Reshaping an antibody interface against a KilA-N domain protein

The target is a KilA-N domain-containing protein from Enterobacteriaceae, possibly just one domain of it. The binder, an antibody Fv, faces a site made of helical surface, a strand and the loop that follows.

Target sequence: MNNLMVIDGIEVRRDAYGRYSLNDLHRAAGSLDKHKPAFWLRNEQTERLISELQICNSVNIEPVNVIRGGNNQGTYVCKELVYAYAMWIPELLKLLDTVH

Starting binder: VH: QVQLVQSGAEVKKPGASVKVSCKASGYDSDDVDIHWVRQAPGQRLEWMGWIILRIPVTRYSQKFQDRVTITRDTSTTTAYMELSSLRSEDTAVYYCALQEFDEDGSFINIWGQGTMVTVSS VL: DIVMTQSPDSLAVSLGERATINCKSSQSLLDTNNQKNYLAWYQQKPGQPPNLLIYWASTRASGVPDRFSGSGSGTDFTLTISSLQAEDVAVYYCHQYWNDLVTFGGGTKVEIK

A model of the two together, with the target as the first chain:
Amino acid sequence: MNNLMVIDGIEVRRDAYGRYSLNDLHRAAGSLDKHKPAFWLRNEQTERLISELQICNSVNIEPVNVIRGGNNQGTYVCKELVYAYAMWIPELLKLLDTVH
Amino acid sequence: QVQLVQSGAEVKKPGASVKVSCKASGYDSDDVDIHWVRQAPGQRLEWMGWIILRIPVTRYSQKFQDRVTITRDTSTTTAYMELSSLRSEDTAVYYCALQEFDEDGSFINIWGQGTMVTVSS
Amino acid sequence: DIVMTQSPDSLAVSLGERATINCKSSQSLLDTNNQKNYLAWYQQKPGQPPNLLIYWASTRASGVPDRFSGSGSGTDFTLTISSLQAEDVAVYYCHQYWNDLVTFGGGTKVEIK
């Protein structure tokens, strides 16, 4: 897709449609249990944002994909959701602002 | 104690649709999939698809993808499977099954009681 | 898709004797990062839903008797019932959960000889 995303030495994996691994972002942010992607995804604000992206999205790519098996299992999200997750974790947002 | 309770038996005519419900309770994980698996009389288990309860991500078996729709209602923790354009070959018991994802495993542990769907003229 | 092949299709065993069921996958189910095989075994008695026996190829689920054991790795797996009991008459299925397109073996019917 576009440029490779590497944060604090961690490559953020992308799925076949270029969505970003939340699990890699969590790891880059320090792997704190309170910041697990599953906890963020259950927030009502996150659920609304996903729904709004699905409604407003004219392209065929869903904002969230989940791979349930294999070496690349995890949750993959569009770039808008990467920033939303980062706003939930201030240290990650700071790291993202410094990525070139 | 995790439980999956399915809706009751259905009798349908060819060409109709059926919608089976599966209410989940007692699970601890935020990361839970509901699978749909059918079994025709005397036949093997046949996986149809799964849905994540918290976010509406689905996967379908290639065999069923044109006729099956799996949905869920997060407020009631209920998953639904709708199979359209029914044929006599669709006569089977339809099971839902729960897969919890945690650090120790991600395997199907609990099954619903099954819903008999009979398709006959 | 990962194809799961069970053998035999049916098996008749005397009470107290050993029953052996084989399952082969079309590709490895071993995750080399965590050393787990993503293979489960289910027991299905007549008129009942399947019930989990074994996960990660060899770990017994809670409440499963010691006579049930699983072994194997990669592509070749075995379910063993060391001393068959009358209540073990059932169909046994292997199941892979390595990828998110789930597949089951064809089943093995175990009967009393």
């Amino acid at each position: 897709m576009n440029n490779l995303m590497v944060i604090d030495g961690i490559e953020v994996r992308r799925d076949a449609y270029g969505r970003y691994s939340l699990n890699d972002l969590h790891r880059a942010a320090g792997s704190l249990d309170k910041h697990k992607p599953a906890f963020w995804l259950r927030n009502e604000q996150t659920e609304r944002l996903i729904s709004e992206l699905q409604i407003c999205n004219s392209v065929n790519i869903e904002p969230v994909n989940v791979i349930r098996g294999g070496n690349n299992q995890g949750t993959y999200v569009c770039k808008e959701l990467v920033y939303a997750y980062a706003m939930w974790i201030p240290e990650l947002l700071k790291l993202l602002d410094t990525v070139h | 104690q995790v439980q999956l309770v399915q809706s009751g038996a259905e009798v349908k005519k060819p060409g109709a649709s059926v919608k089976v419900s599966c209410k989940a309770s007692g699970y601890d994980s935020d990361d839970v999939d509901i699978h749909w698996v059918r079994q025709a009389p005397g036949q093997r288990l046949e996986w149809m698809g799964w849905i994540i309860l918290r976010i509406p991500v689905t996967r379908y078996s290639q065999k069923f993808q044109d006729r099956v729709t799996i949905t869920r209602d997060t407020s009631t923790t209920t998953a639904y499977m709708e199979l359209s354009s029914l044929r006599s070959e669709d006569t089977a018991v339809y099971y839902c099954a729960l897969q919890e994802f945690d650090e120790d495993g991600s395997f199907i542990n609990i099954w619903g009681q099954g819903t008999m769907v009979t398709v006959s003229s | 898709d990962i194809v799961m092949t069970q053998s035999p299709d049916s098996l008749a065993v005397s009470l107290g004797e050993r029953a052996t069921i084989n399952c082969k996958s079309s590709q490895s189910l071993l995750d080399t990062n965590n050393q787990k095989n993503y293979l489960a075994w289910y027991q299905q008695k007549p008129g009942q839903p399947p019930n989990l026996l074994i996960y990660w190829a060899s770990t017994r689920a809670s409440g499963v008797p010691d006579r049930f054991s699983g072994s194997g790795s990669g592509t070749d797996f075995t379910l063993t019932i060391s001393s068959l009991q009358a209540e073990d008459v059932a169909v046994y299925y292997c199941h892979q959960y390595w990828n998110d397109l789930v597949t089951f073996g064809g089943g093995t019917k175990v009967e009393i000889k």

All structures and binding outcomes here are computed, not measured. Residues are numbered sequentially along each chain, and binder residues are marked VH or VL. Each mutant is compared with the template, the best design so far.

Mutant 1 is VH D30N, in CDR-H1. The aspartate rests against target R42 and forms a salt bridge with it. Which binds more tightly, mutant or template?

Prediction: The template. The mutant has no reliable pose, so the lost charge is only a possible explanation.

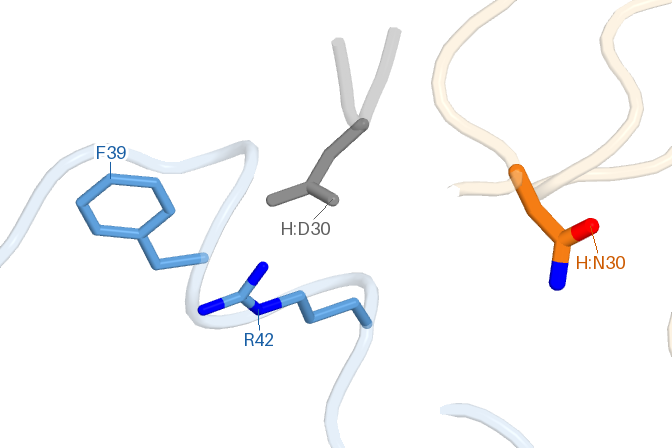
VH D30N, overlaid on the template's pose near target F39 and R42, with the old side chain gray, the new one orange and target residues blue. In every panel, a dashed line is a polar contact in that particular model; the text counts only contacts that most of the models share.

Mutant 2 is VH F101N, in CDR-H3, where phenylalanine lies against target R68. Does binding rise?

Prediction: Yes, it rises, and this becomes the template. Asparagine still meets R68, while new hydrogen bonds join the VL D100 and target R68 backbones, and the VH G105 backbone and target Q73. VH D30 also reaches target F39. A smaller, polar side chain probably lets neighboring loops settle closer.

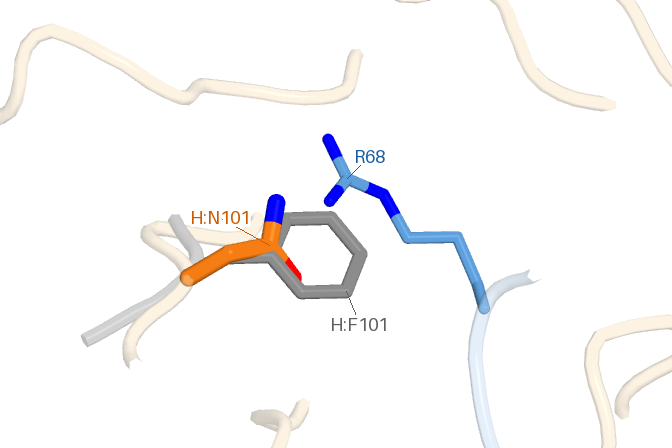
VH F101N beside target R68.

Mutant 3 is VH P56Q, in CDR-H2. The proline only grazes target Q54. Is it true that this mutant outperforms the template?

Prediction: No, it falls far short, and its pose is uncertain. So faint a contact cannot explain this; proline's rigid ring may hold the loop in shape.

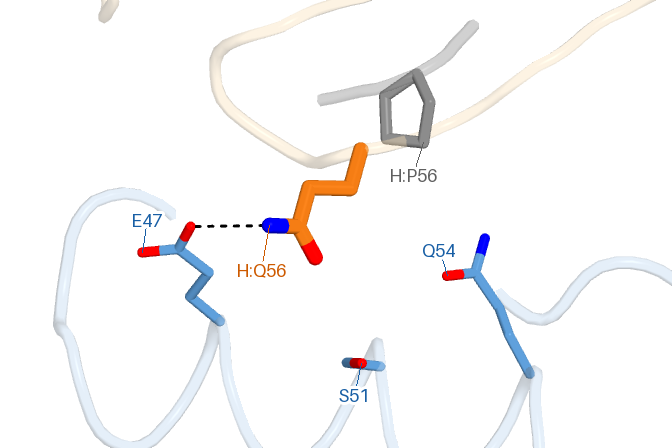
VH P56Q near target E47, S51 and Q54.

Mutant 4 combines VH R54N and VH N101F. In CDR-H2, R54 lies against target R42, hydrogen-bonds to its backbone and pairs with target E47; N101 meets target R68. Do these substitutions weaken or strengthen association?

Prediction: They weaken it. N54 scarcely reaches R42 or E47. F101 still meets R68, but the VH G105 and VL D100 hydrogen bonds disappear. Undoing mutant 2 probably contributes, leaving the share of R54N unknown.

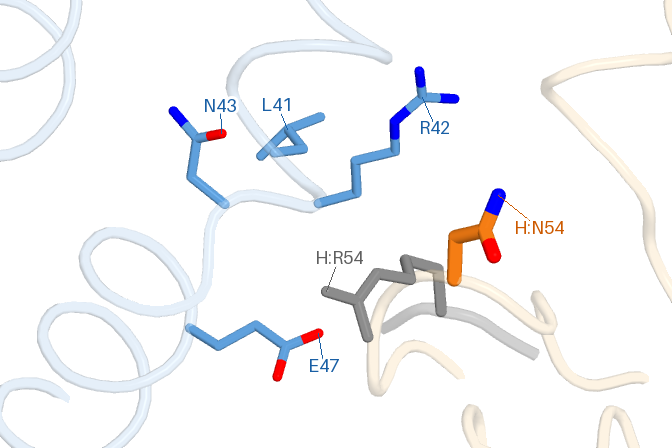
VH R54N near target L41, R42, N43 and E47.

Mutant 5 is VL Y38E, in CDR-L1, where tyrosine brushes target Q73. Which holds the target more tightly, mutant or template?

Prediction: The mutant, which becomes the template. Glutamate hydrogen-bonds to Q73 and the target G70 backbone. VL D31 gains a bond to Q73 and VL T32 bonds to target N71, although VH G105 releases Q73. A carboxylate seems well suited to the hydrogen-bond donors this glycine-rich loop exposes.

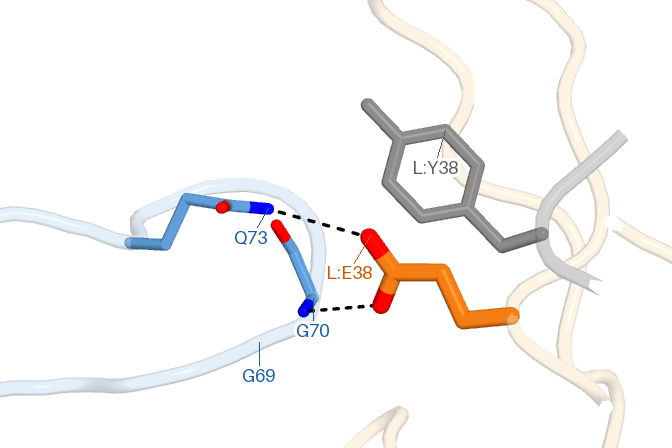
VL Y38E beside target G69, G70 and Q73.

Mutant 6 combines VH R54Y and VL D31N. In this template, R54 simply rests on target R42, and D31 hydrogen-bonds to target Q73. Does binding increase?

Prediction: Yes, and both substitutions enter the template. Y54 lies against R42, N31 bonds to the target G70 backbone, and the VH D30 backbone gains a bond to R42. Tyrosine may help by removing a positive charge beside arginine, and asparagine by suiting the loop backbone; their effects cannot be separated.

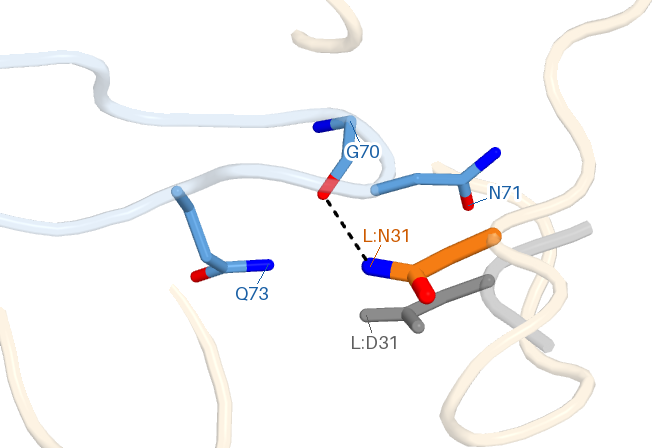
VL D31N near target G70, N71 and Q73.

Mutant 7 combines VH I52M and VL N31K. I52, in CDR-H2, sits against target V66 and R68; N31 bonds to the target G70 backbone. Is it fair to say this mutant beats the template?

Prediction: No, it underperforms. Methionine keeps the same partners. Lysine touches G70 but bonds to target Q73 instead, and VL N33 loses its bond to the target N71 backbone. Disturbed bonding along the loop is a plausible cause, though methionine may contribute.

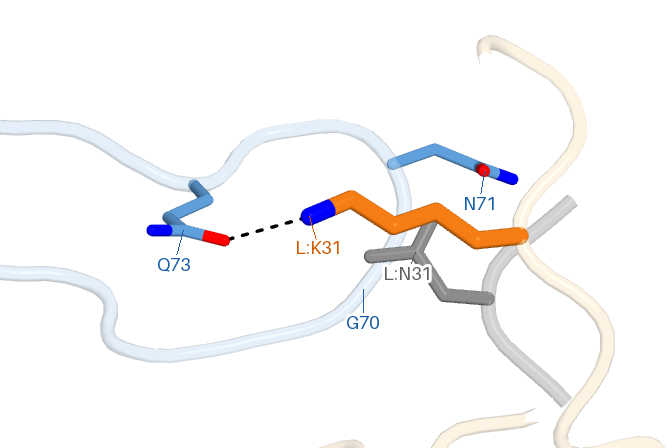
VL N31K near target G70, N71 and Q73.

Mutant 8 is VH N109D, at a CDR-H3 position without lasting target contact. Does it weaken or strengthen association?

Prediction: Neither, so the template stays. Aspartate makes no lasting contact either, and its charge is probably too remote to matter.

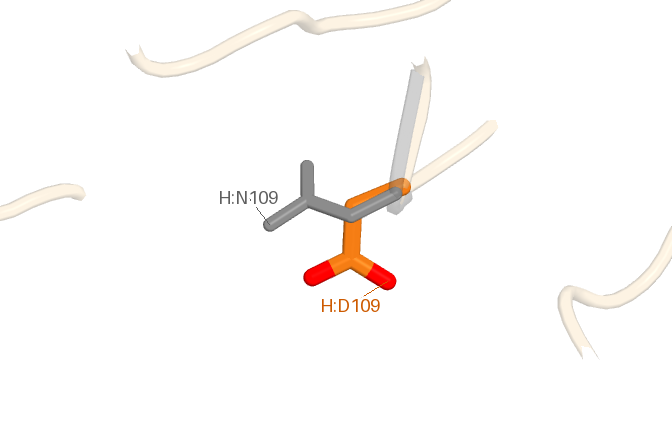
VH N109D, with no target residue close enough to draw.

Mutant 9 combines VH Y54D and VL N31D. Y54 rests on target R42, and N31 bonds to the target G70 backbone. Which binds more tightly, mutant or template?

Prediction: The template. D54 forms a salt bridge with R42, but D31 trades G70 for target Q73, and the VH D30 backbone loses its bond to R42. The new charge pair apparently cannot offset the other changes; either substitution could be responsible.

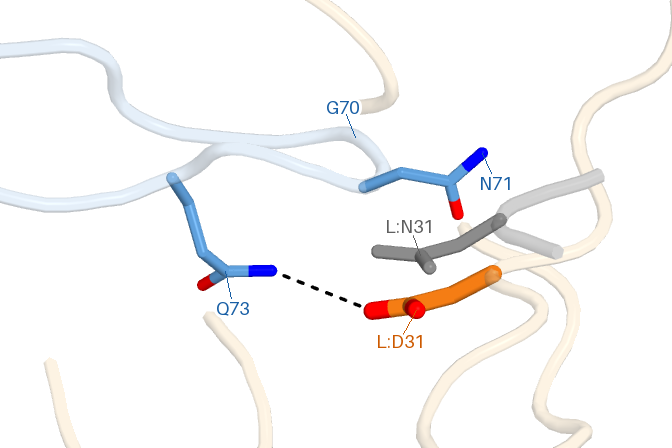
VL N31D near target G70, N71 and Q73.

Mutant 10 is VH N101K, replacing the asparagine against target R68. Does binding rise?

Prediction: No, it falls sharply. Lysine bonds to the R68 backbone but brings like charges together. VH R59 loses its bond to target N65, and VL N31 and E38 lose theirs to target G70. Repulsion probably unsettles the wider interface.

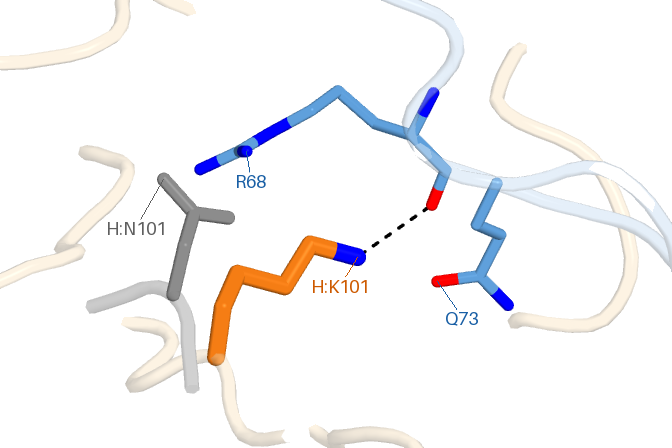
VH N101K beside target R68 and Q73.

Mutant 11 is VH E103D, in CDR-H3. In this template, the glutamate has no persistent target partner. Is it true that the mutant performs better?

Prediction: No, the two are on par, and the template stays. The shorter acid keeps the charge and likewise finds no partner.

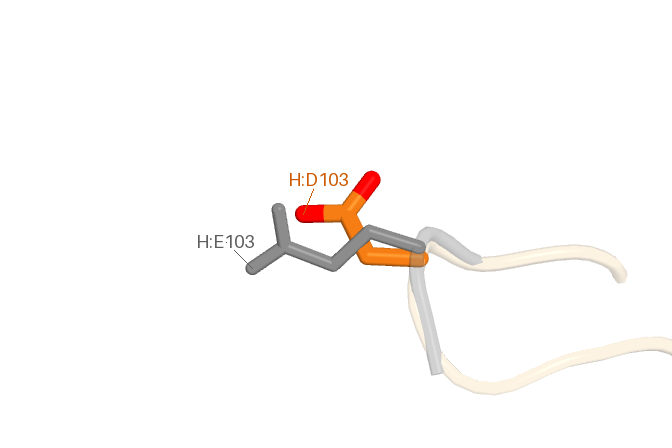
VH E103D, with no target residue within drawing range.

Mutant 12 combines VH I55V, E103D and S106G. I55, in CDR-H2, touches target L41; in CDR-H3, E103 has no stable partner and S106 skims target R68. Do they weaken or strengthen association?

Prediction: They strengthen it, and all three enter the template. V55 touches both L41 and target V64, D103 grazes target Q73, and G106 makes no lasting contact. The VH D104 backbone gains a bond to Q73, while VH I52 leaves R68 and VH D30 loses its backbone bond to target R42. Since E103D alone changes little, valine's hydrophobic fit or glycine's flexibility is the likelier cause.

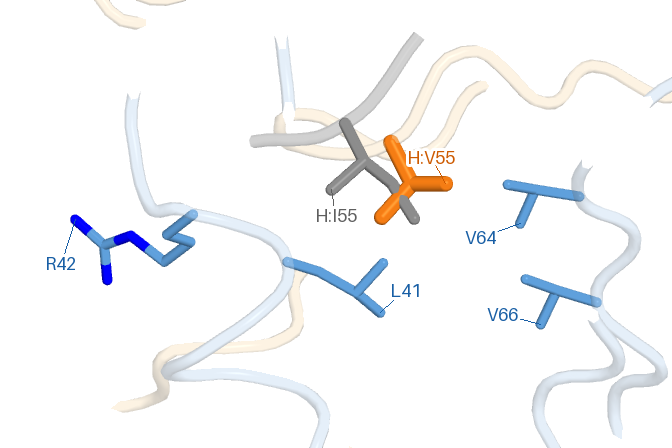
VH I55V near target L41, R42, V64 and V66.

Mutant 13 combines VH D30S and VH N101K. D30 touches target F39 and pairs with target R42; N101 meets target R68. Which binds more tightly, mutant or template?

Prediction: The template, by a wide margin. Serine touches target A38, F39 and R42, hydrogen-bonding to R42. Lysine again bonds to the R68 backbone while crowding its charge, and VH D104 releases target Q73. Mutant 10 suggests that lysine could account for the drop.

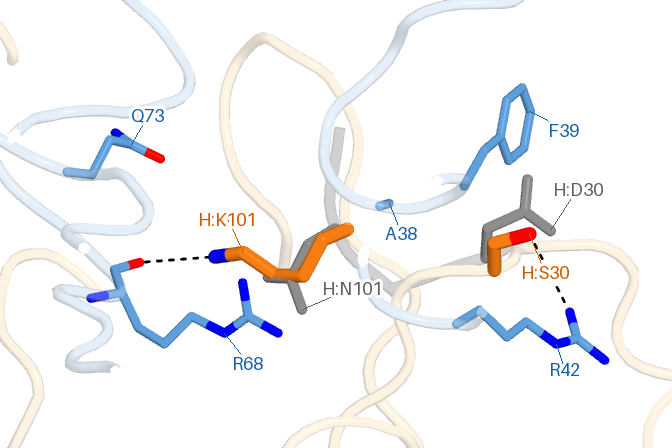
VH D30S and N101K near target A38, F39, R42, R68 and Q73.

Mutant 14 is VH D30A, removing the acid that touches target F39 and pairs with target R42. Does binding increase?

Prediction: No, it stays about level, and the template is kept. Alanine nestles against target A38 and F39, while VH Y54 gains a hydrogen bond to R42. These contacts may replace the salt bridge; the template for mutant 1 lacks that tyrosine.

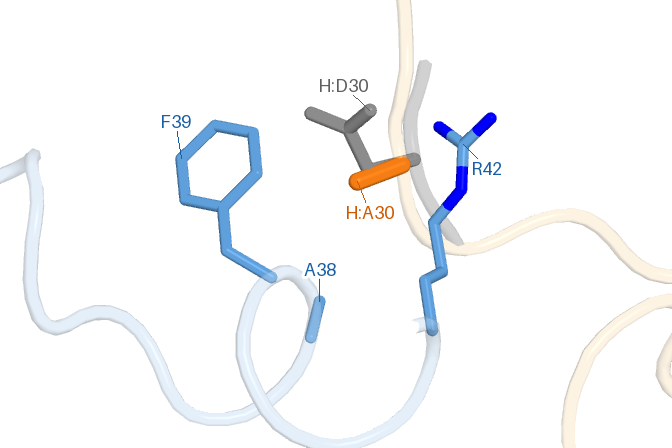
VH D30A beside target A38, F39 and R42.

Mutant 15 is VH N101L, again replacing the asparagine against target R68. Is it true that it outperforms the template?

Prediction: No, it underperforms. Leucine meets R68, as VH I52 now does, but VH V55 loses target V64 and VL E38 no longer rests on target G69. As with phenylalanine, a nonpolar side chain seems to fit these charged surroundings less well.

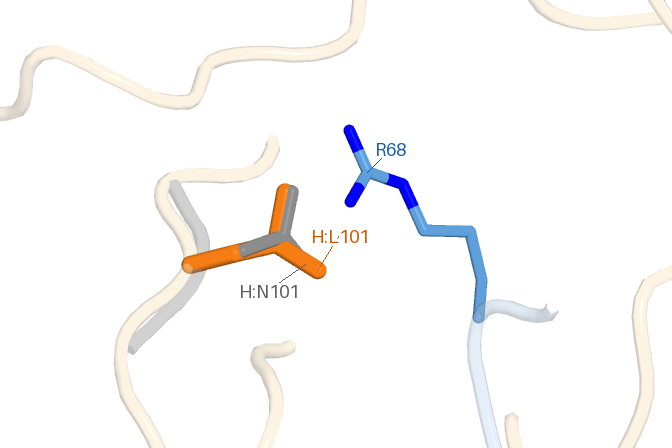
VH N101L beside target R68.

The best design is mutant 12, predicted to bind far better than the start. It carries VH R54Y, I55V, F101N, E103D and S106G, with VL D31N and Y38E.

Final binder: VH: QVQLVQSGAEVKKPGASVKVSCKASGYDSDDVDIHWVRQAPGQRLEWMGWIILYVPVTRYSQKFQDRVTITRDTSTTTAYMELSSLRSEDTAVYYCALQENDDDGGFINIWGQGTMVTVSS VL: DIVMTQSPDSLAVSLGERATINCKSSQSLLNTNNQKNELAWYQQKPGQPPNLLIYWASTRASGVPDRFSGSGSGTDFTLTISSLQAEDVAVYYCHQYWNDLVTFGGGTKVEIK

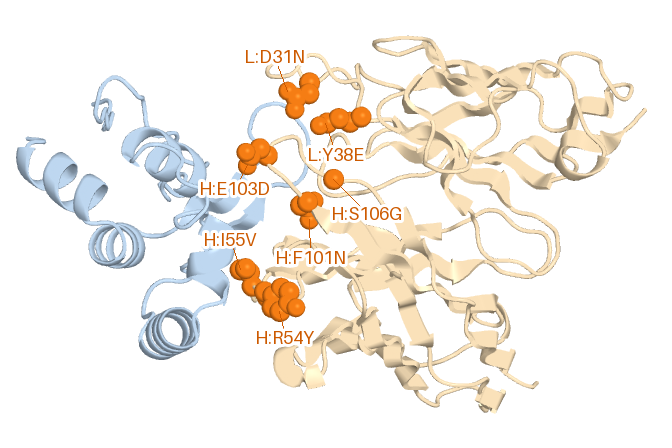
The final complex, with the target pale blue, the binder pale orange and substituted side chains as orange spheres.

The predictions favor surrounding target R68 with acids at VH D31 and D33, an aromatic ring at VH W50 and a small, neutral amide at VH N101. Along the target loop from R68 to Q73, they favor hydrogen-bonding partners: VL E38, N31, T32 and N33, plus the backbones of VL W98 and VH D104.

Hydrophobic VH I52, V55, P56 and V57 cover target L41, I50, V64 and V66, with VH R59 bonding to target N65 and the V66 backbone. Beside target R42, the favored design has tyrosine at VH 54, though that substitution is never tested alone; with it present, VH 30 accepts aspartate or alanine.

The predictions argue against lysine or large nonpolar residues at VH 101 and against glutamine in place of VH P56. Less certainly, they disfavor a charge at VL 31. Conservative substitutions at VH 103 and 109 offer little on their own.